# A minibinder against a Pseudomonas HigB family toxin

Target, a type II toxin-antitoxin system HigB family toxin from Pseudomonas: MKLLGIKKLASLKGESVLIDRWVSSWVSEVTHASWKQANDVSEQFPTVTVVDGELYSFSIERTGIEVWLKIAFAQGIAIITELSRKP

Starting minibinder: SNLTPKEKKIAELVFKIMQKIVDYINENIKKLKKSKKLRRALLKLMVSIGRASGSQNALDSLVFIFRVFFGDPKLIKEVLAQ

A model of the two together, with the target as the first chain:
């Protein structure tokens, strides 16, 4: 996928080794993925939250941090739109 | 591999431009949401870039980026009709 908005993840850099490893791996996996439909996302990331046909939330395990991604499958574009923290 | 060297270079340039546009939107999101004049100018620029690339995929990608942050299907239709 053509992954856009990676600069939003810069605020997470150095917070922990766990987070740094997750971000590096996730960016690589998304960049090299060829997702054609929502099922492709869920097969690669079984814990993904599918909000609708375009909006996906990826939780960083045990941190309460979520990375929000909007996907255009026809264009091969994925945009990081939000970082959130759950209480 | 089906792209000429020139087409690959254009596609790489367009992708770098998309990265800069998304970064710009994120840095200025409050200002852009408050000003329809600024959003219209940004959309016109994005459509112009997409059309100049000669790639329908690039144009559709740039329109998708705008829609993701601002929606506004009426403004999108209006600018695309120009």

All structures and effects on binding described here are computed predictions, not measurements.

## Helices 1 and 3 against the target's strands

Round 1 applies E27Q+N57Y+F69L to the starting design, the first parent, and the predicted interface is much less stable. On binder helix 3, Asn57 only grazes the target, whereas Tyr57 lies against target Gln75 and hydrogen-bonds to its backbone. However, the smaller Leu69 loses Phe69's contact with target Ile79, and binder Phe64 loses target Lys70. Position 27 makes no lasting contact either way. The lost packing may outweigh the new bond, though the mutations cannot be judged separately.

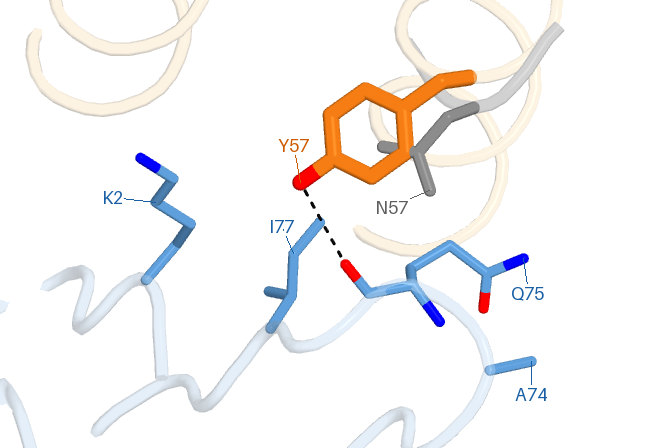
N57Y near target Lys2, Ala74 and Gln75, with the old side chain gray, the new one orange and target residues blue. Only one of the repeated predictions is pictured each time, with dashes for its possible hydrogen bonds; a bond that most other predictions lack is treated as absent in the text.

Round 2 makes V22I on helix 1, and modelling suggests essentially unchanged binding. Ile22 keeps valine's contact with target Leu4 and, one carbon larger, also reaches target Ile79. Meanwhile binder Ile65 loses Leu4, so gain and loss may cancel. The parent is kept.

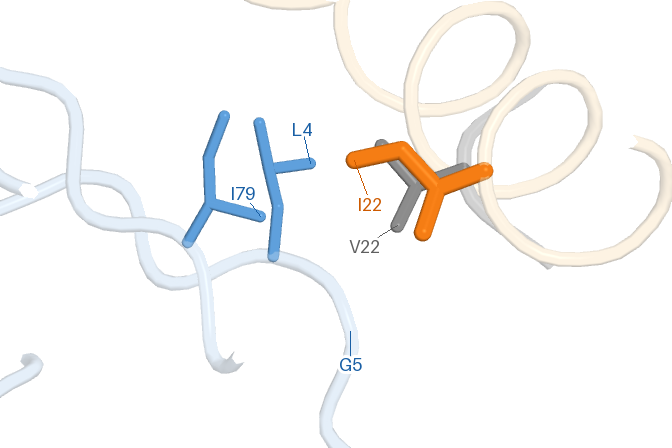
V22I with target Leu4, Gly5 and Ile79.

In round 3, the D23L+S61T+F64Y variant has severely impaired predicted binding. Leu23 still meets target Lys7 but lacks a complementary charge. Thr61 adds target Gln75 to serine's contact with Ile77, while binder Asp60 loses Gln75. Phe64 lies across target Lys70, Ile71, Ala72, Ile77 and Ile79, and Tyr64 keeps only the last three. Its hydroxyl may be awkward on this largely nonpolar patch.

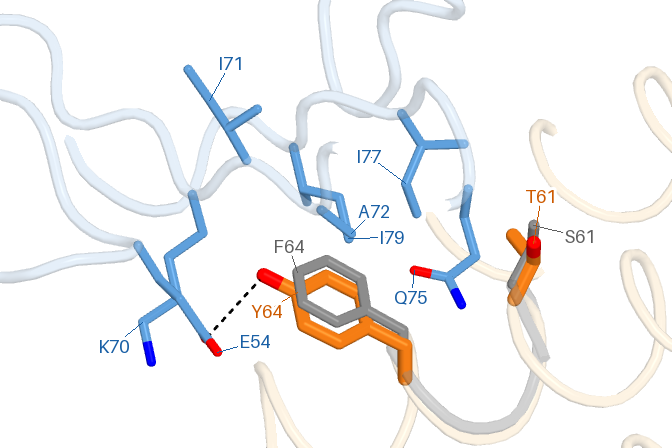
F64Y and S61T with target Lys70, Ile71, Ala72, Gln75, Ile77 and Ile79.

Round 4 tries F15I+F64Y+R67H, which one would expect to bind far more weakly than the parent. Ile15 retains target Lys2 but loses Phe15's contact with target Leu4. Tyr64 again covers less of its patch, though here it hydrogen-bonds to the backbone of target Ile71. His67, shorter than arginine and mostly neutral, gives up the salt bridge to target Glu54. A new bridge from binder Glu27 to target Lys7 apparently cannot compensate.

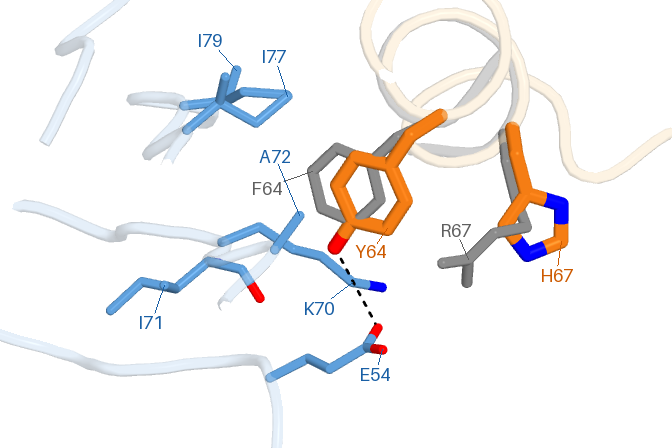
F64Y and R67H with target Glu54, Ile71, Ala72, Ile77 and Ile79.

After V68W in round 5, the modelled interface is far less stable. Val68 sits against target Lys70 and Ile79. The bulky indole keeps Lys70 but trades Ile79 for target Ile71 and Ala72, where binder Phe64 already lies. Phe64 in turn loses target Ile71 and Ile77, and binder Asp60 loses target Gln75. Tryptophan probably crowds the ring one helical turn away.

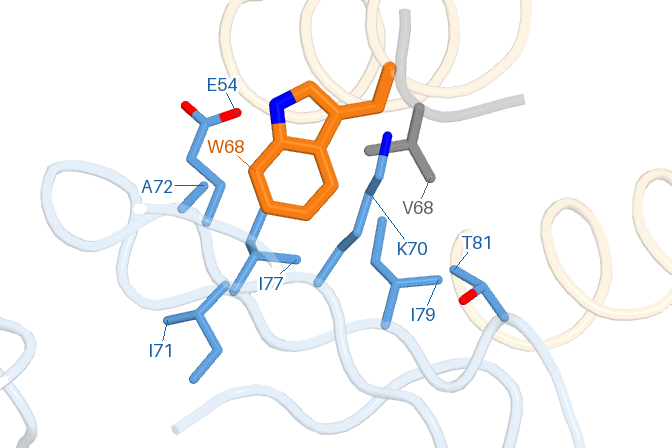
V68W with target Lys70, Ile71, Ala72, Ile77 and Ile79.

Round 6 makes M18G, and the calculation suggests poorer binding. Methionine's flexible, nonpolar side chain rests on target Leu4, which glycine hardly reaches. Binder Val22 gains target Ile79 and binder Glu27 pairs with target Lys7, but these seem not to repay the loss. Glycine may also loosen helix 1.

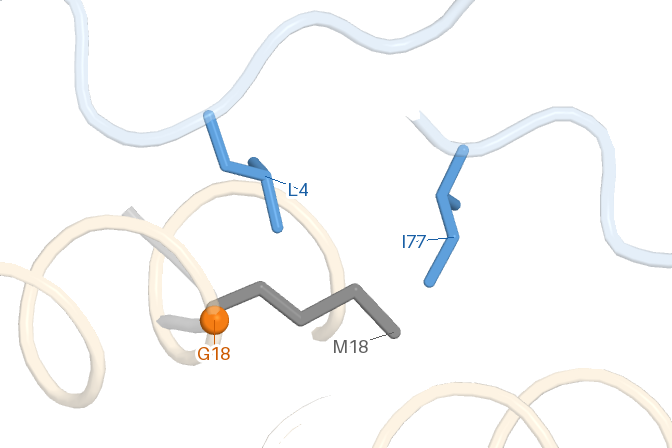
M18G with target Leu4 and Ile77.

In round 7, predicted binding of the E27A+R67F+F69W variant is impaired. Trp69 keeps target Ile79 and extends to target Thr81, but binder Val68 loses Ile79. Phe67 cannot replace arginine's salt bridge to target Glu54 and finds no stable partner, while position 27 has none before or after. The missing charge pair is a plausible cause, though it is not isolated. The starting design remains the parent.

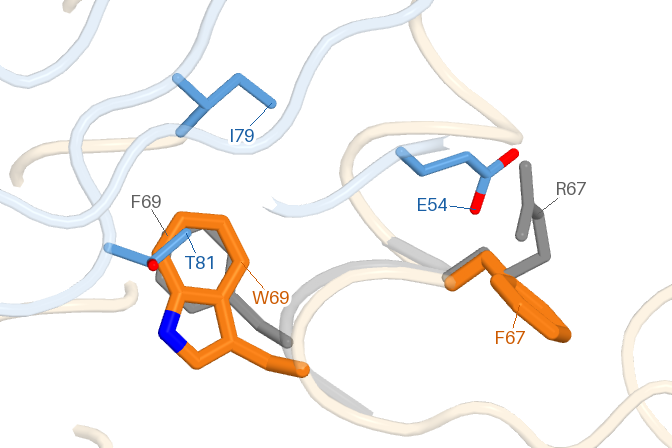
F69W and R67F with target Glu54, Ile79 and Thr81.

## Outside the contact face

Round 8 introduces K6E+L38K+K74A, and one would expect this variant to bind more tightly than the parent. These positions, on binder helices 1, 2 and 4, have no persistent target contact before or after. Binder Asn57 now settles against target Gln75, but the contacts do not show how the mutations help or which one matters. All three are carried forward in the new parent.

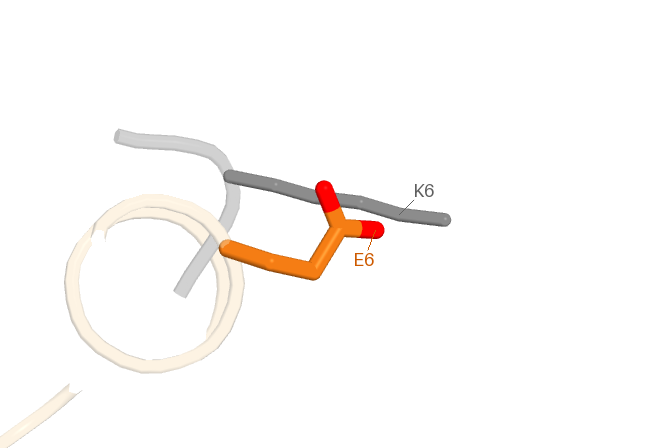
K6E, with no target residue close enough to be drawn.

## Helix 3 over target Ile77 and Ile79

With F15I+D23W+F64L in round 9, the interface is predicted to be much less stable. In the parent, Phe15 covers target Lys2 and Leu4, Asp23 forms a salt bridge with target Lys7, and Phe64 spans the patch around target Ala72. The variant cannot be placed reliably on the target, so its contacts are unknown. Removing both phenyl rings and the acid may leave too little to hold it in position.

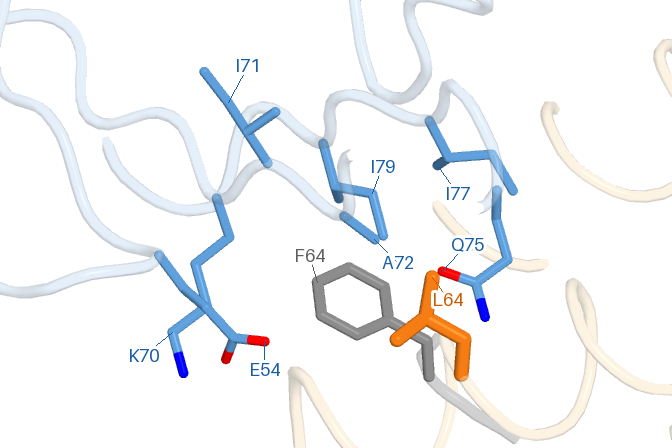
F64L with target Lys70, Ile71, Ala72, Ile77 and Ile79.

Round 10 combines Q19D+F64M+I65L, and modelling points to far poorer binding. Asp19 keeps target Leu4 and adds a hydrogen bond to the backbone of target Gly5. Met64 exchanges target Lys70 and Ile71 for Gln75, and Leu65 retains target Ile79 but loses Leu4.

Elsewhere, binder Val22 gains target Ile79, binder Asn26 bonds to the backbone of target Ile80, and the salt bridge to target Lys7 passes from Asp23 to Glu27. Binder Asn57 and Asp60 both leave Gln75. The new polar contacts seem a poor substitute for the original fit of helix 3.

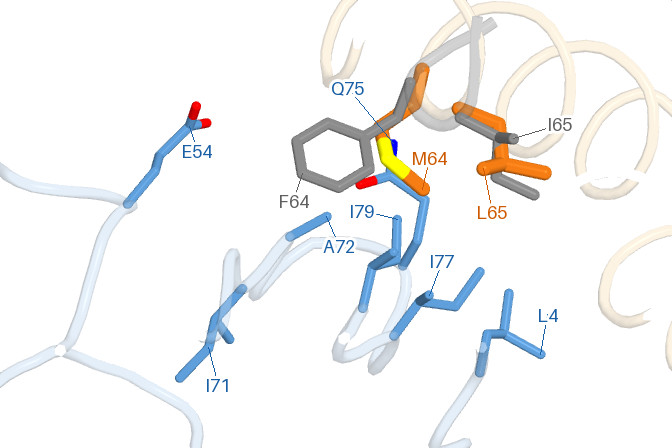
F64M and I65L with target Leu4, Ile71, Ala72, Gln75, Ile77 and Ile79.

In round 11, the I65Y variant is greatly impaired in computed binding. Ile65 touches both target Leu4 and Ile79, linking the patches that helices 1 and 3 cover. No trustworthy arrangement of the complex emerges with Tyr65. A long, rigid ring with a polar tip probably does not fit this nonpolar space.

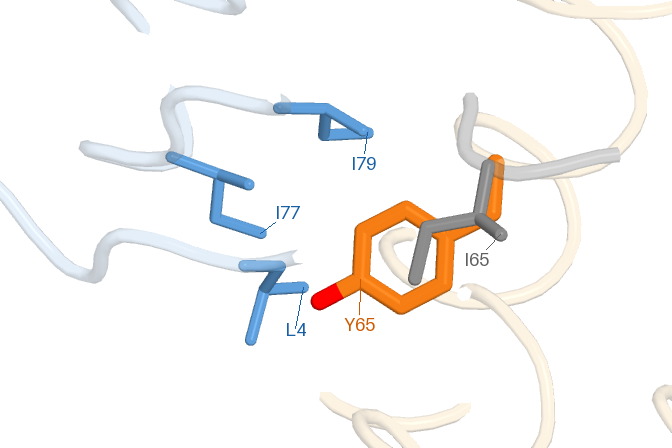
I65Y with target Leu4, Ile77 and Ile79.

Round 12 tries F15E+S61Y+F64W, which would be expected to bind much more weakly than the parent. Glu15 forms a salt bridge with target Lys2 but gives up target Leu4. Tyr61 meets target Gln75 and Ile77, as serine does in the parent, and Trp64 loses target Lys70 despite its size.

Binder Val22 and Phe69 gain target Ile79 and Thr81, respectively. As in round 10, the bridge to target Lys7 moves to Glu27, and Asn57 and Asp60 leave Gln75. The added bulk may shift how the helices sit.

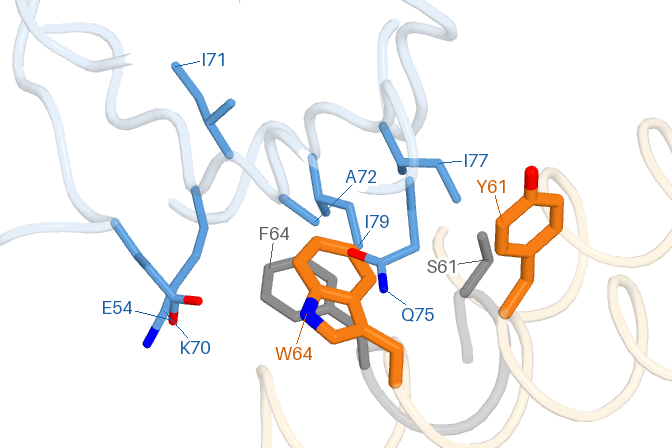
F64W and S61Y with target Lys70, Ala72, Gln75, Ile77 and Ile79.

After I65V in round 13, the predicted interface is far less stable. Valine keeps isoleucine's branching and its contact with target Ile79 but, one carbon shorter, no longer reaches target Leu4. Together with I65Y, this suggests a narrow tolerance for size and shape. The Leu4 contact alone may not explain the drop, since round 2 also loses it with no net predicted cost.

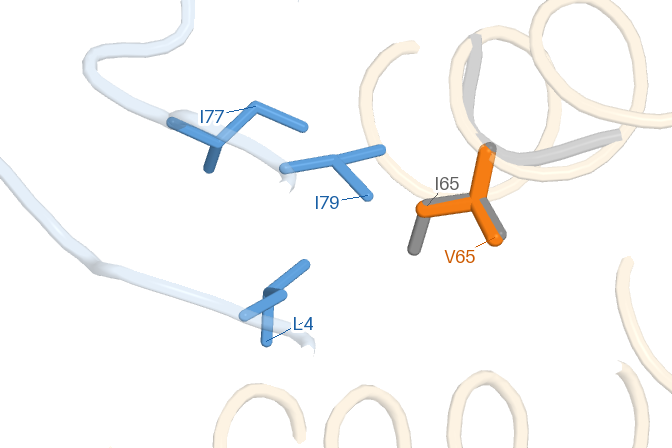
I65V with target Leu4, Ile77 and Ile79.

## The rim at target Gln75

Round 14 makes D60N on helix 3, and the calculation suggests better binding. Both Asp60 and Asn60 rest against target Gln75, so the contacts do not explain the gain. Asparagine has nearly the same shape but is neutral and can donate hydrogen bonds, so it may be easier to shield from water at the rim. D60N joins the round 8 mutations in the parent.

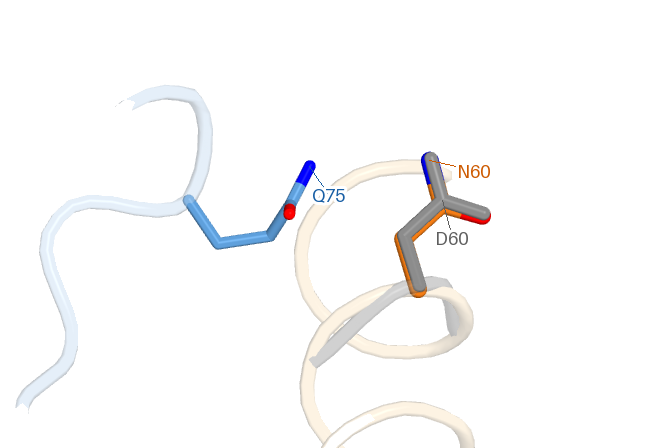
D60N with target Gln75.

In round 15, the M18R+N57H+N60S variant has sharply impaired predicted binding. The parent's Met18 lies on target Leu4, and its Asn57 and Asn60 both touch target Gln75. The variant's placement is too uncertain to assign contacts. A charged arginine beside Leu4 is a likely liability, consistent with round 6 in favoring a nonpolar side chain there, but the rim mutations may contribute too.

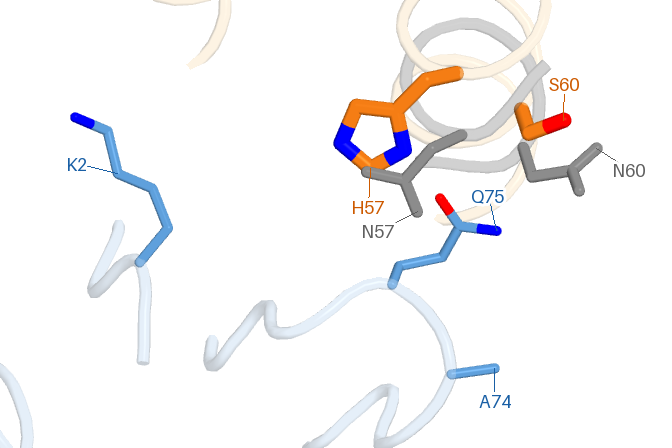
N57H and N60S with target Lys2, Ala74 and Gln75.

## The periphery of the interface

Round 16 introduces V14I+K20E+A74E, and one would expect the variant to bind about as tightly as the parent. Positions 14 and 20 on helix 1 and position 74 on helix 4 make no lasting target contact in either form. That may be why a slightly larger side chain and extra negative charge are tolerated. The mutations are not carried forward.

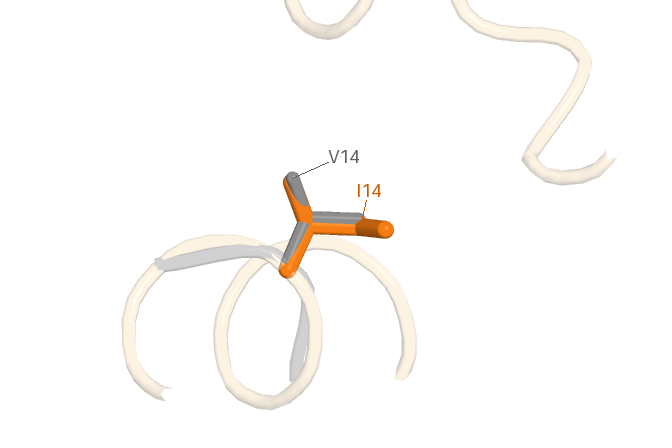
V14I, with no target residue near enough to be drawn.

After D72E in round 17, the modelled interface is about as stable as before. This binder loop residue keeps its charge, grows by one methylene and engages the target steadily in neither form. Binder Ser61 loses target Gln75 at no evident cost. The parent is kept.

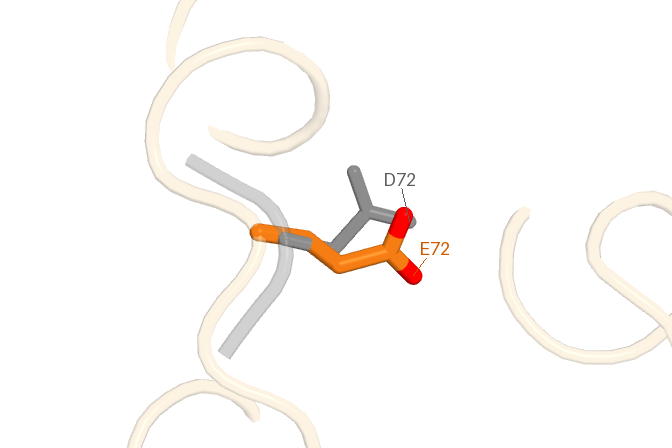
D72E, with no target residue close enough to be drawn.

## The interface as a whole

The best design overall is the round 14 variant, carrying K6E+L38K+D60N+K74A. It is predicted to bind far better than the starting design, and its interface is modelled with confidence.

Final sequence: SNLTPEEKKIAELVFKIMQKIVDYINENIKKLKKSKKKRRALLKLMVSIGRASGSQNALNSLVFIFRVFFGDPALIKEVLAQ

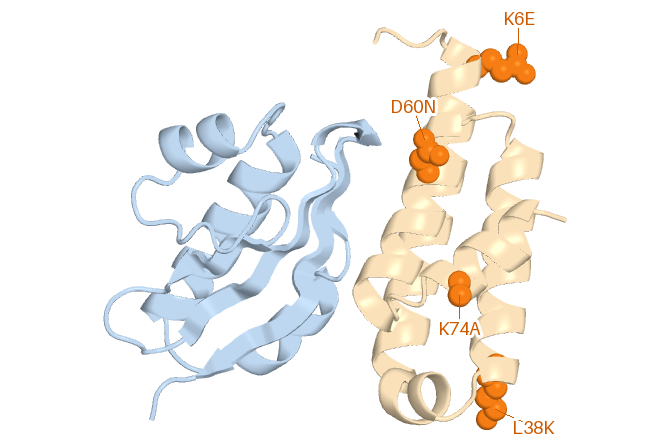
The final complex, with the target pale blue, the binder pale orange and side chains that differ from the start as orange spheres.

The predictions favor a closely fitted nonpolar face over target Leu4, Ala72, Ile77 and Ile79. The clearest evidence comes from single mutations in the binder. Position 65 favors isoleucine over both valine and tyrosine, position 68 favors compact valine over tryptophan, and position 18 favors methionine over glycine. Position 22 accepts valine or isoleucine.

Binder Phe64 spreads most widely over the target, with Phe15 and Phe69 covering target Leu4 and Ile79. Every variant replacing one of these rings has poorer predicted binding, although always alongside other mutations. The same holds for binder Arg67 and Asp23, which pair with target Glu54 and Lys7. Beside target Gln75, the predictions favor neutral asparagine over aspartate at binder position 60.

The changes to avoid are shrinking or enlarging the core side chains of helix 3, placing charges against target Leu4, and trading nonpolar packing for an extra hydrogen bond or salt bridge. The predicted gains come from leaving the core intact and adjusting the rim and positions outside the contact face.